A tyrosine on one strand of the target, a GRAM domain-containing protein from Glycine subgen. Soja, sits where the heavy chain (HC) and light chain (LC) of our starting antibody Fv meet. Every structure and binding outcome here is computed, and none is measured.

Target: MGEGERLLKVSQCYLSTTSGPLAGLLFISTDRVAFCSERSMKVFTQKDPKFVKVLKVIFNHVQVVIPLKKINCVNQSENVQKPTQKYIEMVTVDNFDFWFMGVLKYQKTFKYLEQAVSQS

Starting design: VH: QVQLLESGAELARPGASVKLSCKASGYTFTFFAMQWVRQRPGQGLEWIGAIDPRDGETRYSQKFKGKATLTADTSSSTASMQLSSLASEDSAVYYCARDLMFIDYWGQGTSVTVSS VL: DIQMTQSPSSLSASLGGKVTITCKANQDIGRYLAWYQHKPGKGPRLLIYYASTLASGISSRFSGSGSGRDYSFSISNLEPEDAATYYCLQHGSPPFTFGGGTKLEIK

Predicted structure:
């Protein structure tokens, strides 16, 4: 967990997996992007969490954690036949692809993600 | 463990207002939207609306605009719904429910009875 | 508004058997369909989301399928605790709309 790390955006979405879409939360911070699936969220406790404590719990129990410096680009995508189905593609510097779908507040979330990546 | 604890049963007269509450625990309240759903006697489930507790943004079914007002208090992790101008057709069980792309956890329901 | 037509409205089945319930939308809902179990005095319980994804902690005896406008939900190897009312929900576009429900009795 980086010193002075701030949480910029939390959005609900699906992460595409080989077993199908997995619902969860997408976290965008000043240092990294993370996805925590609905299956992993039982580790979020009843405590009134401070920002730092929430990030520590998140990052210990997520499906995906990618430092911003390791993200090459992020792209918007739409299903041409079903334009209401919008995706965010995140490509790492070593060419791994992550696909997020059903992203709530899609344009705002993409803007935060794009800005976070460009400023790293 | 995620828990949504709804307030107790309400008995009201026509024209009155009631405020139902839903206290969340076991998760970070501001990361999830809160949905409200009702079930009238002998009927199925009806969506009322939703609130994002982080910024207070709301969305309502057209049927419930002007009837329901949703609020959220992040300091107490409590979502509330005020029902105004009650009529007999508003007698129902009202549920709060956590939203993660869909409704995943529900409260136990609050019964509201409107009688003359 | 998207209308969900759920059938049958009720059914009765034997322990160990299998049942299938359907929901049909009046327009394409892009697989944004969930299934819930509802027992009296309790809040509904999520079983399946995105048409076929089993929710966390839910038995694999429950399954869902479908796309476009036509969706199915099945329970295999029926147990006494499966007696309940089941609802589909389209969760792609507000207002979110439920099917009319299917009351399942176990004989």
């Amino acid at each position: 967990m980086g010193e002075g790390e701030r949480l910029l955006k939390v959005s609900q979405c699906y992460l595409s997996t080989t077993s199908g879409p997995l619902a969860g939360l997408l976290f965008i911070s000043t240092d990294r992007v993370a996805f925590c699936s609905e299956r992993s969220m039982k580790v979020f406790t009843q405590k009134d969490p401070k920002f730092v404590k929430v990030l520590k719990v998140i990052f210990n129990h997520v499906q995906v954690v990618i430092p911003l410096k390791k993200i090459n680009c992020v792209n918007q995508s739409e299903n041409v036949q079903k334009p209401t189905q919008k995706y965010i593609e995140m490509v790492t510097v070593d060419n791994f692809d992550f696909w997020f779908m059903g992203v709530l507040k899609y344009q705002k979330t993409f803007k935060y993600l794009e800005q976070a990546v460009s400023q790293s | 463990q995620v828990q949504l604890l709804e307030s107790g049963a309400e008995l009201a007269r026509p024209g009155a207002s009631v405020k139902l509450s839903c206290k969340a625990s076991g998760y970070t309240f501001t990361f999830f939207a809160m949905q409200w759903v009702r079930q009238r006697p002998g009927q199925g489930l009806e969506w009322i609306g939703a609130i994002d507790p982080r910024d207070g943004e709301t969305r309502y079914s057209q049927k419930f605009k002007g009837k329901a007002t949703l609020t959220a208090d992040t300091s107490s992790s409590t979502a509330s719904m005020q029902l105004s101008s009650l009529a007999s057709e508003d007698s129902a069980v009202y549920y709060c429910a956590r939203d993660l792309m869909f409704i995943d956890y529900w409260g136990q329901g609050t019964s509201v009875t409107v009688s003359s | 508004d998207i209308q969900m037509t759920q059938s049958p409205s009720s059914l009765s089945a034997s322990l160990g058997g299998k049942v299938t319930i359907t929901c049909k939308a009046n327009q394409d809902i892009g697989r944004y369909l969930a299934w819930y179990q509802h027992k009296p005095g309790k809040g509904p319980r999520l079983l399946i989301y995105y048409a076929s994804t089993l929710a966390s902690g839910i038995s694999s005896r429950f399954s869902g399928s479908g796309s476009g406008r036509d969706y199915s939900f099945s329970i295999s190897n029926l147990e006494p605790e499966d007696a309940a009312t089941y609802y589909c929900l389209q969760h792609g576009s507000p207002p979110f709309t439920f099917g009319g429900g299917t009351k399942l009795e176990i004989k």

Numbering is sequential along each chain. Binder residues and substitutions carry HC or LC, and all other residues belong to the target, including that tyrosine, Tyr14.

Would you expect HC Phe31Val + HC Phe102Glu to loosen the binder's hold? Yes, the predicted hold is far looser, with no reliable pose. HC Phe31, in CDR-H1, lies on a greasy patch of Leu7, Val10, Leu25, Phe27, Val54 and Ile58, while HC Phe102, in CDR-H3, rests on Tyr14 and Ala23. Valine probably covers too little, and glutamate brings charge to a nonpolar contact. Either could be responsible.

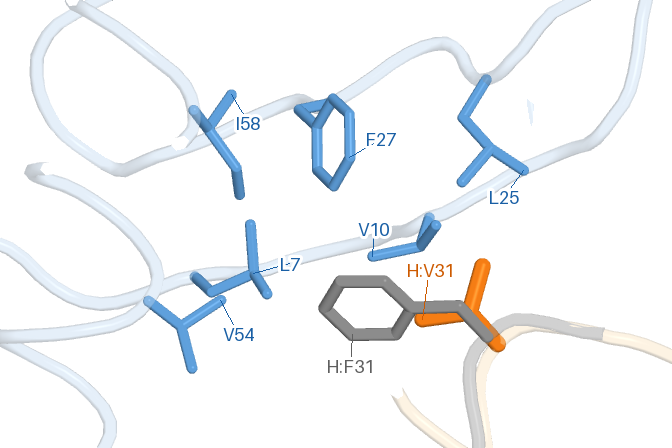
HC Phe31Val overlaid on the earlier pose near Val10, Leu25 and Phe27, with the old side chain gray, the new one orange and target residues blue. Throughout, dashed lines are the polar contacts of just the one model drawn; the text follows the consensus of the predictions, so the two can differ.

Which binds more strongly, HC Ala33Asn + LC His91Leu or the starting design? The starting design, by a wide predicted margin. HC Ala33 only grazes Gln12, and LC His91, in CDR-L3, only grazes Tyr14. The variant has no dependable pose, and such faint contacts do not explain why.

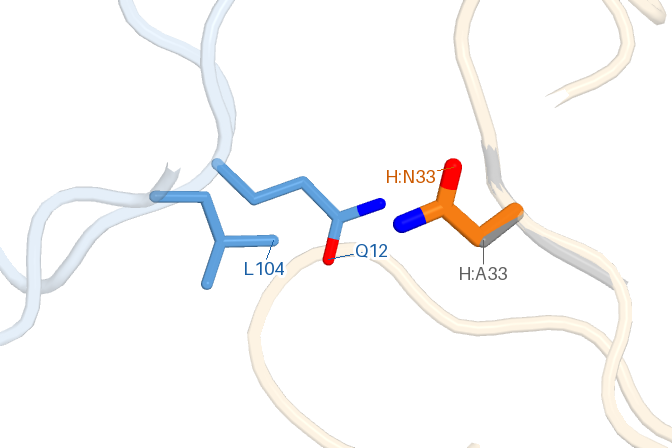
HC Ala33Asn overlaid on the earlier pose, beside Gln12 and Leu104.

What verdict describes the effect of LC Gly30Pro? Decline, and the predicted drop is steep. This CDR-L1 glycine hardly reaches Gln85, yet with proline the binder finds no convincing placement. Proline restricts the backbone, so it may distort the loop.

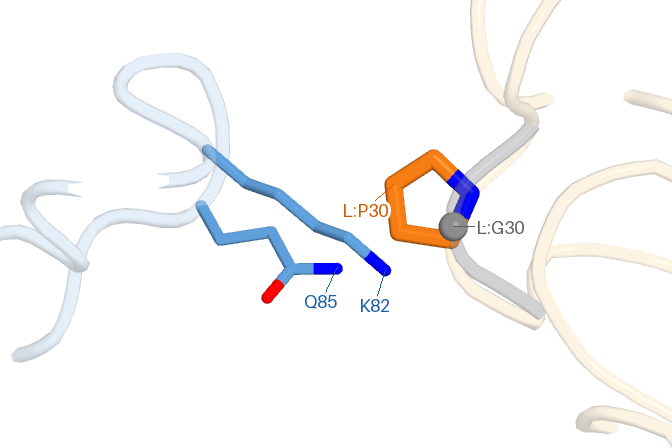
LC Gly30Pro overlaid on the earlier pose, near Lys82 and Gln85.

If we introduce LC Leu54Ser, should the binder improve? No, expect a large decline. LC Leu54, in CDR-L2, hydrogen-bonds to Arg39 through its backbone. Serine could do the same, so that contact does not explain why the pose becomes uncertain. Perhaps the leucine side chain supports the loop from within.

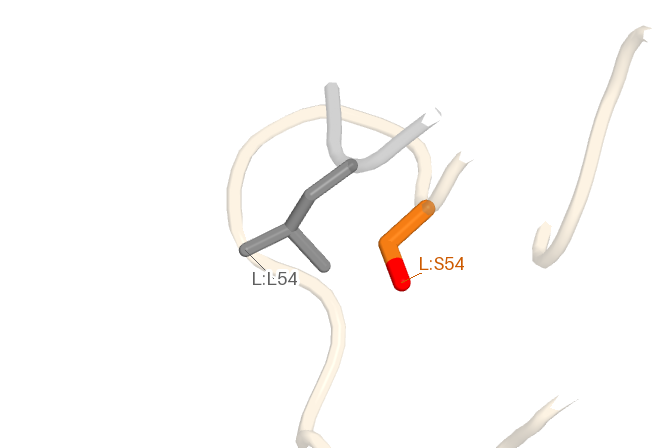
LC Leu54Ser, with no target residue close enough to be drawn.

Does LC Tyr32Arg + LC Tyr49Leu weaken the grip? Yes, the modelled grip is much weaker, and no trustworthy pose emerges. Both tyrosines lean on Tyr14. LC Tyr49, a framework residue, also contacts Ala23 and Glu38, hydrogen-bonding to the backbone of the first and the side chain of the second. Leucine cannot make those bonds, and neither replacement is aromatic, so both are plausible causes.

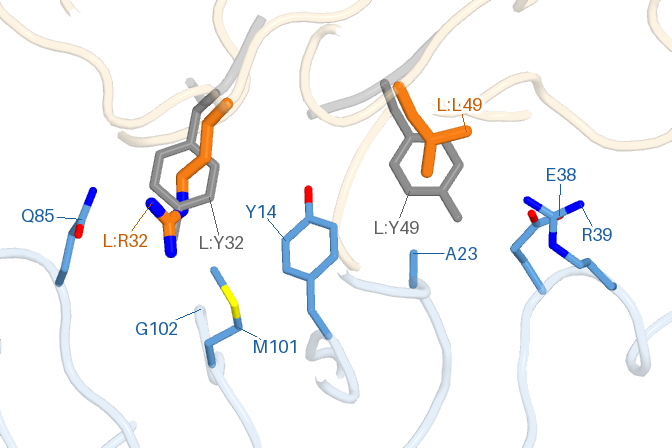
LC Tyr49Leu and LC Tyr32Arg overlaid on the earlier pose, around Tyr14, Ala23 and Glu38.

How does HC Phe31Trp + LC Tyr32Ser rank against the starting design? The starting design is predicted to bind far more strongly, and the variant's placement is unresolved. Tryptophan puts a larger ring on the greasy patch, while serine removes a ring from Tyr14. This pair alone cannot separate the two effects.

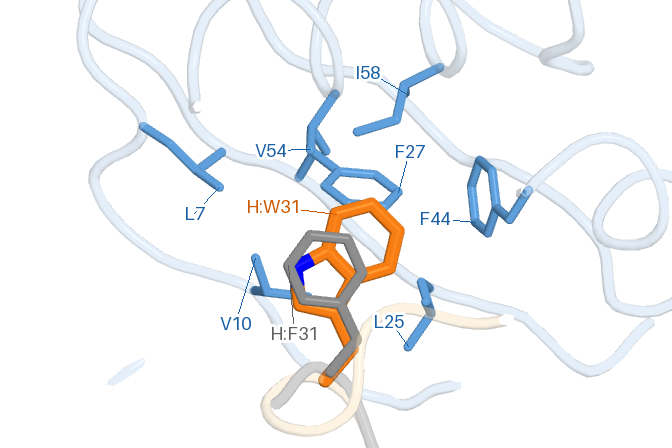
HC Phe31Trp overlaid on the earlier pose, among Leu7, Val10, Leu25 and Phe27.

What change in binding follows HC Thr28Phe + LC Thr53Val? None to speak of is predicted. HC Thr28 has no consistent partner, whereas phenylalanine there meets Phe44, Val54 and Val57. LC Val53 skims Pro21 and Arg39 just as threonine does, and LC Ser56 gains a backbone hydrogen bond to Lys42. Added contact need not bring a benefit, and the starting design remains the best so far.

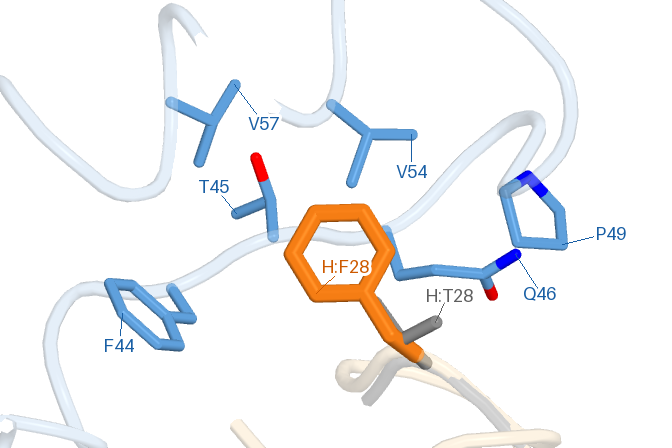
HC Thr28Phe, with Phe44, Val54 and Val57.

Should we expect HC Gly26Phe + HC Arg54Glu to improve the binder? Yes, improvement is expected. HC Arg54, in CDR-H2, has no stable contact, but glutamate there forms a salt bridge with Lys9. HC Phe26 merely brushes Thr45, where glycine brushed Phe44, and HC Phe31 loses touch with Ile58. Placing an acid opposite a lysine is the likelier explanation, though it is not tested alone. Both substitutions carry forward into the new best design so far.

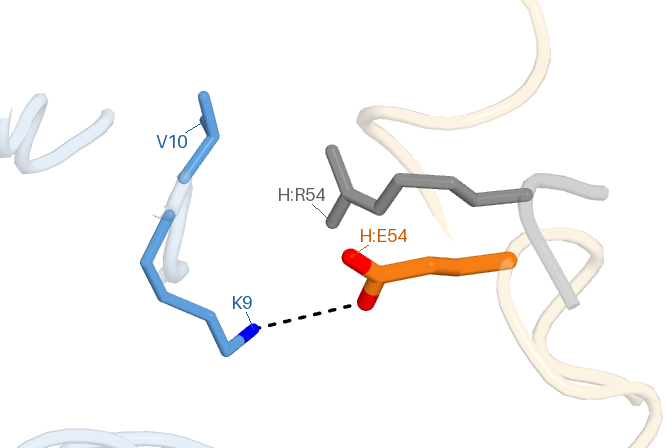
HC Arg54Glu, with Lys9 and Val10.

Would HC Asp55Ser loosen the hold? Yes, greatly, in the prediction. HC Asp55 forms a salt bridge with Lys105, as do its CDR-H2 neighbours HC Asp52 and HC Glu57, while serine finds no lasting partner. The pose shifts, breaking the salt bridges from HC Glu54 to Lys9 and LC Asp28 to Lys82, along with the hydrogen bond from LC Tyr49 to Glu38. This charge seems to help orient the whole antibody.

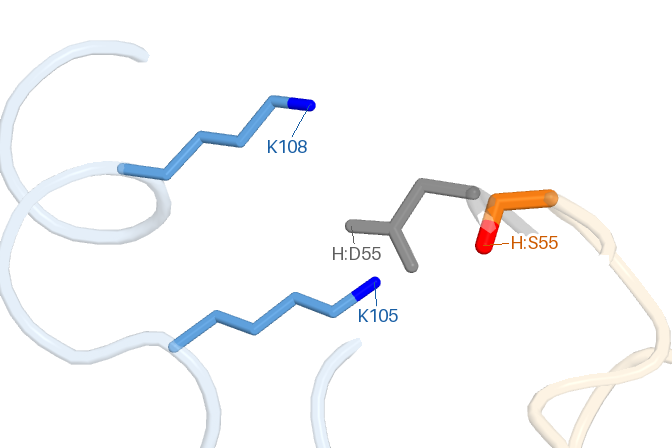
HC Asp55Ser, with Lys105 and Lys108.

Which is stronger, HC Glu54Arg + HC Met101Phe or the best design so far? The best design so far, by a large computed margin. The variant, which has no reliable pose, gives up the acid facing Lys9. It also replaces a flexible CDR-H3 methionine that fits against Gln12, Cys13, Tyr14 and Gly102 and hydrogen-bonds to Gln12 through its backbone. Since the starting design docks with HC Arg54, suspicion falls mainly on the rigid ring.

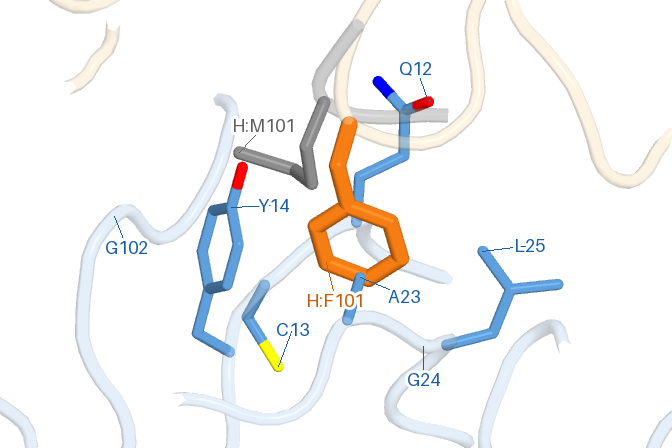
HC Met101Phe, with Gln12, Cys13, Tyr14 and Gly102.

What verdict sums up HC Asp52Gly + LC Ser56Arg? Decline, a severe one as modelled, leaving the pose undetermined. Glycine cannot keep the salt bridge from HC Asp52 to Lys105. LC Ser56, in CDR-L2, lies against Arg39 and makes a backbone hydrogen bond to Lys42, so arginine there may be repelled by both.

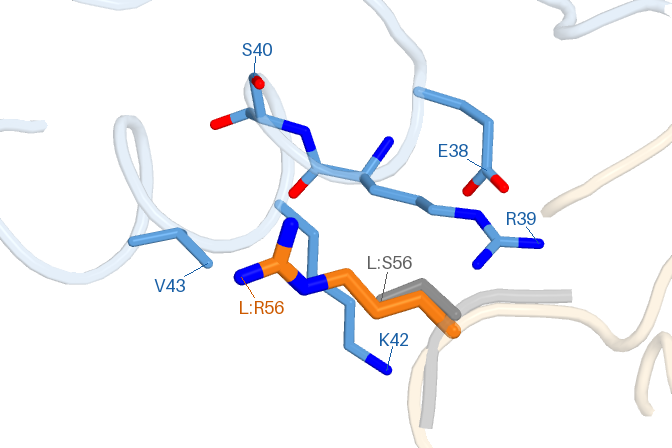
LC Ser56Arg overlaid on the earlier pose, near Glu38, Arg39 and Lys42.

If we introduce HC Phe31Trp + LC Ser56Leu, should binding improve? Yes, it is predicted to. Tryptophan keeps Leu7, Val10, Leu25 and Phe27 and regains Ile58. LC Leu56 trades serine's contacts for packing against Lys42, probably along its hydrocarbon stem. HC Met101 gains Ala23, while HC Phe102 leaves Tyr14 and LC Tyr49 loses its bond to the Ala23 backbone.

The credit cannot be divided, and both substitutions join the best design so far. Because tryptophan fits here, LC Tyr32Ser now looks the likelier cause of the earlier loss, although the backgrounds differ.

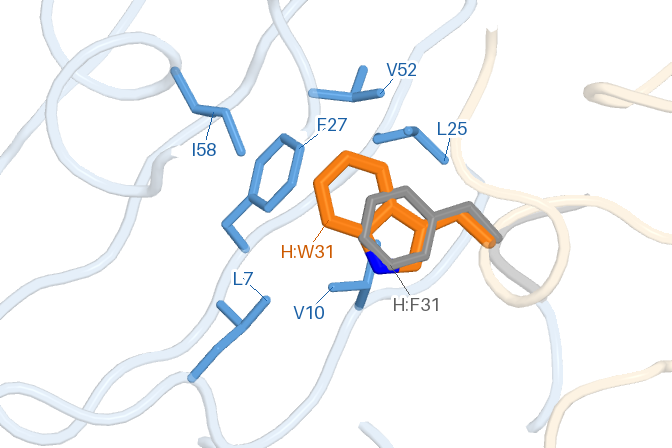
HC Phe31Trp, with Leu7, Val10, Leu25, Phe27 and Ile58.

Would you expect HC Asp52Gly + LC Tyr50His to slacken the grip? Yes, the computed grip is far weaker, with no credible pose. An acid facing Lys105 is removed, and a smaller, more polar ring replaces the CDR-L2 tyrosine that covers Pro21 and the target's Met101. Both designs containing HC Asp52Gly fare badly, which implicates it without isolating it.

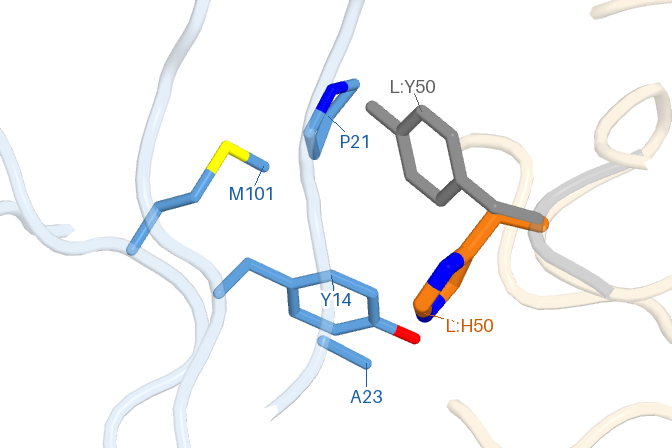
LC Tyr50His overlaid on the earlier pose, near Tyr14, Pro21 and the target's Met101.

Which ranks higher, HC Ala33Thr or the best design so far? The variant is predicted to bind more strongly, and it is kept. Where alanine only grazes Gln12, threonine hydrogen-bonds to it, and HC Phe102 gains contact with Glu38. A short side chain with a hydroxyl seems well matched to this glutamine. Polarity alone may not suffice, since asparagine here belonged to a much poorer design, though one that also carried LC His91Leu.

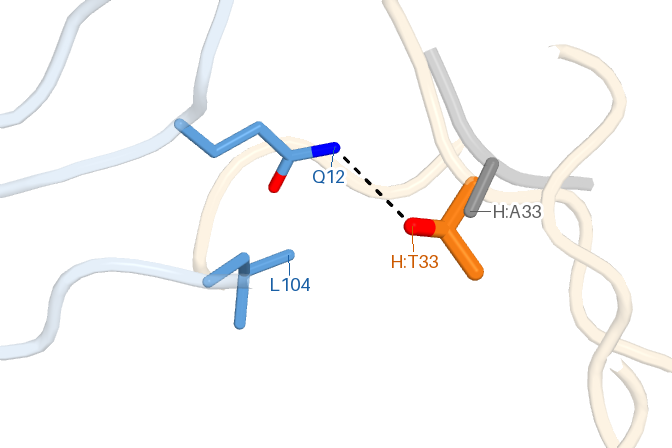
HC Ala33Thr, with Gln12 and Leu104.

The best design overall therefore carries HC Gly26Phe + HC Phe31Trp + HC Ala33Thr + HC Arg54Glu + LC Ser56Leu. It is predicted to bind far better than the start, and its interface is modelled with confidence.

Final design: VH: QVQLLESGAELARPGASVKLSCKASFYTFTWFTMQWVRQRPGQGLEWIGAIDPEDGETRYSQKFKGKATLTADTSSSTASMQLSSLASEDSAVYYCARDLMFIDYWGQGTSVTVSS VL: DIQMTQSPSSLSASLGGKVTITCKANQDIGRYLAWYQHKPGKGPRLLIYYASTLALGISSRFSGSGSGRDYSFSISNLEPEDAATYYCLQHGSPPFTFGGGTKLEIK

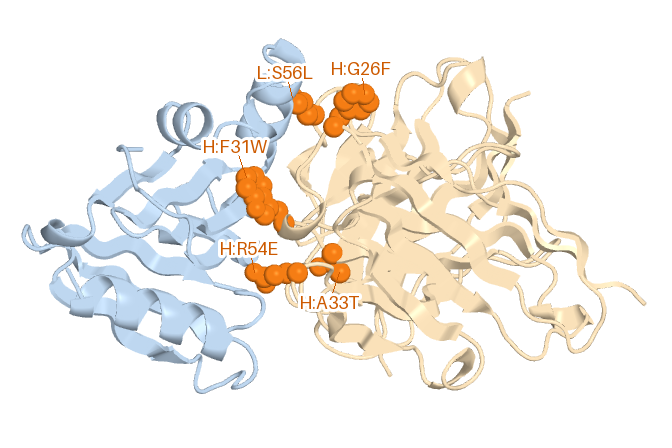
The whole final complex, with the target pale blue, the binder pale orange and side chains that differ from the start as orange spheres.

For this target, the predictions favor acids facing its lysines: HC Asp52, HC Asp55 and HC Glu57 at Lys105, HC Glu54 at Lys9, HC Asp104 at Lys42 and LC Asp28 at Lys82. They favor a large aromatic at HC 31 over Val10, Leu25 and Phe27, a threonine at HC 33 bonding to Gln12, and nonpolar HC Leu100, HC Met101 and HC Phe102 across the central strands. LC tyrosines 32, 49 and 50 serve Tyr14, Glu38 and Pro21 respectively, and leucine at LC 56 appears to suit Lys42.

The clearest things to avoid, each tested alone, are serine at HC 55, proline at LC 30 and serine at LC 54. Paired substitutions argue more tentatively against losing HC Asp52 or those LC tyrosines, shrinking HC 31, putting a ring at HC 101 or an acid at HC 102, and placing a positive charge beside Arg39 and Lys42.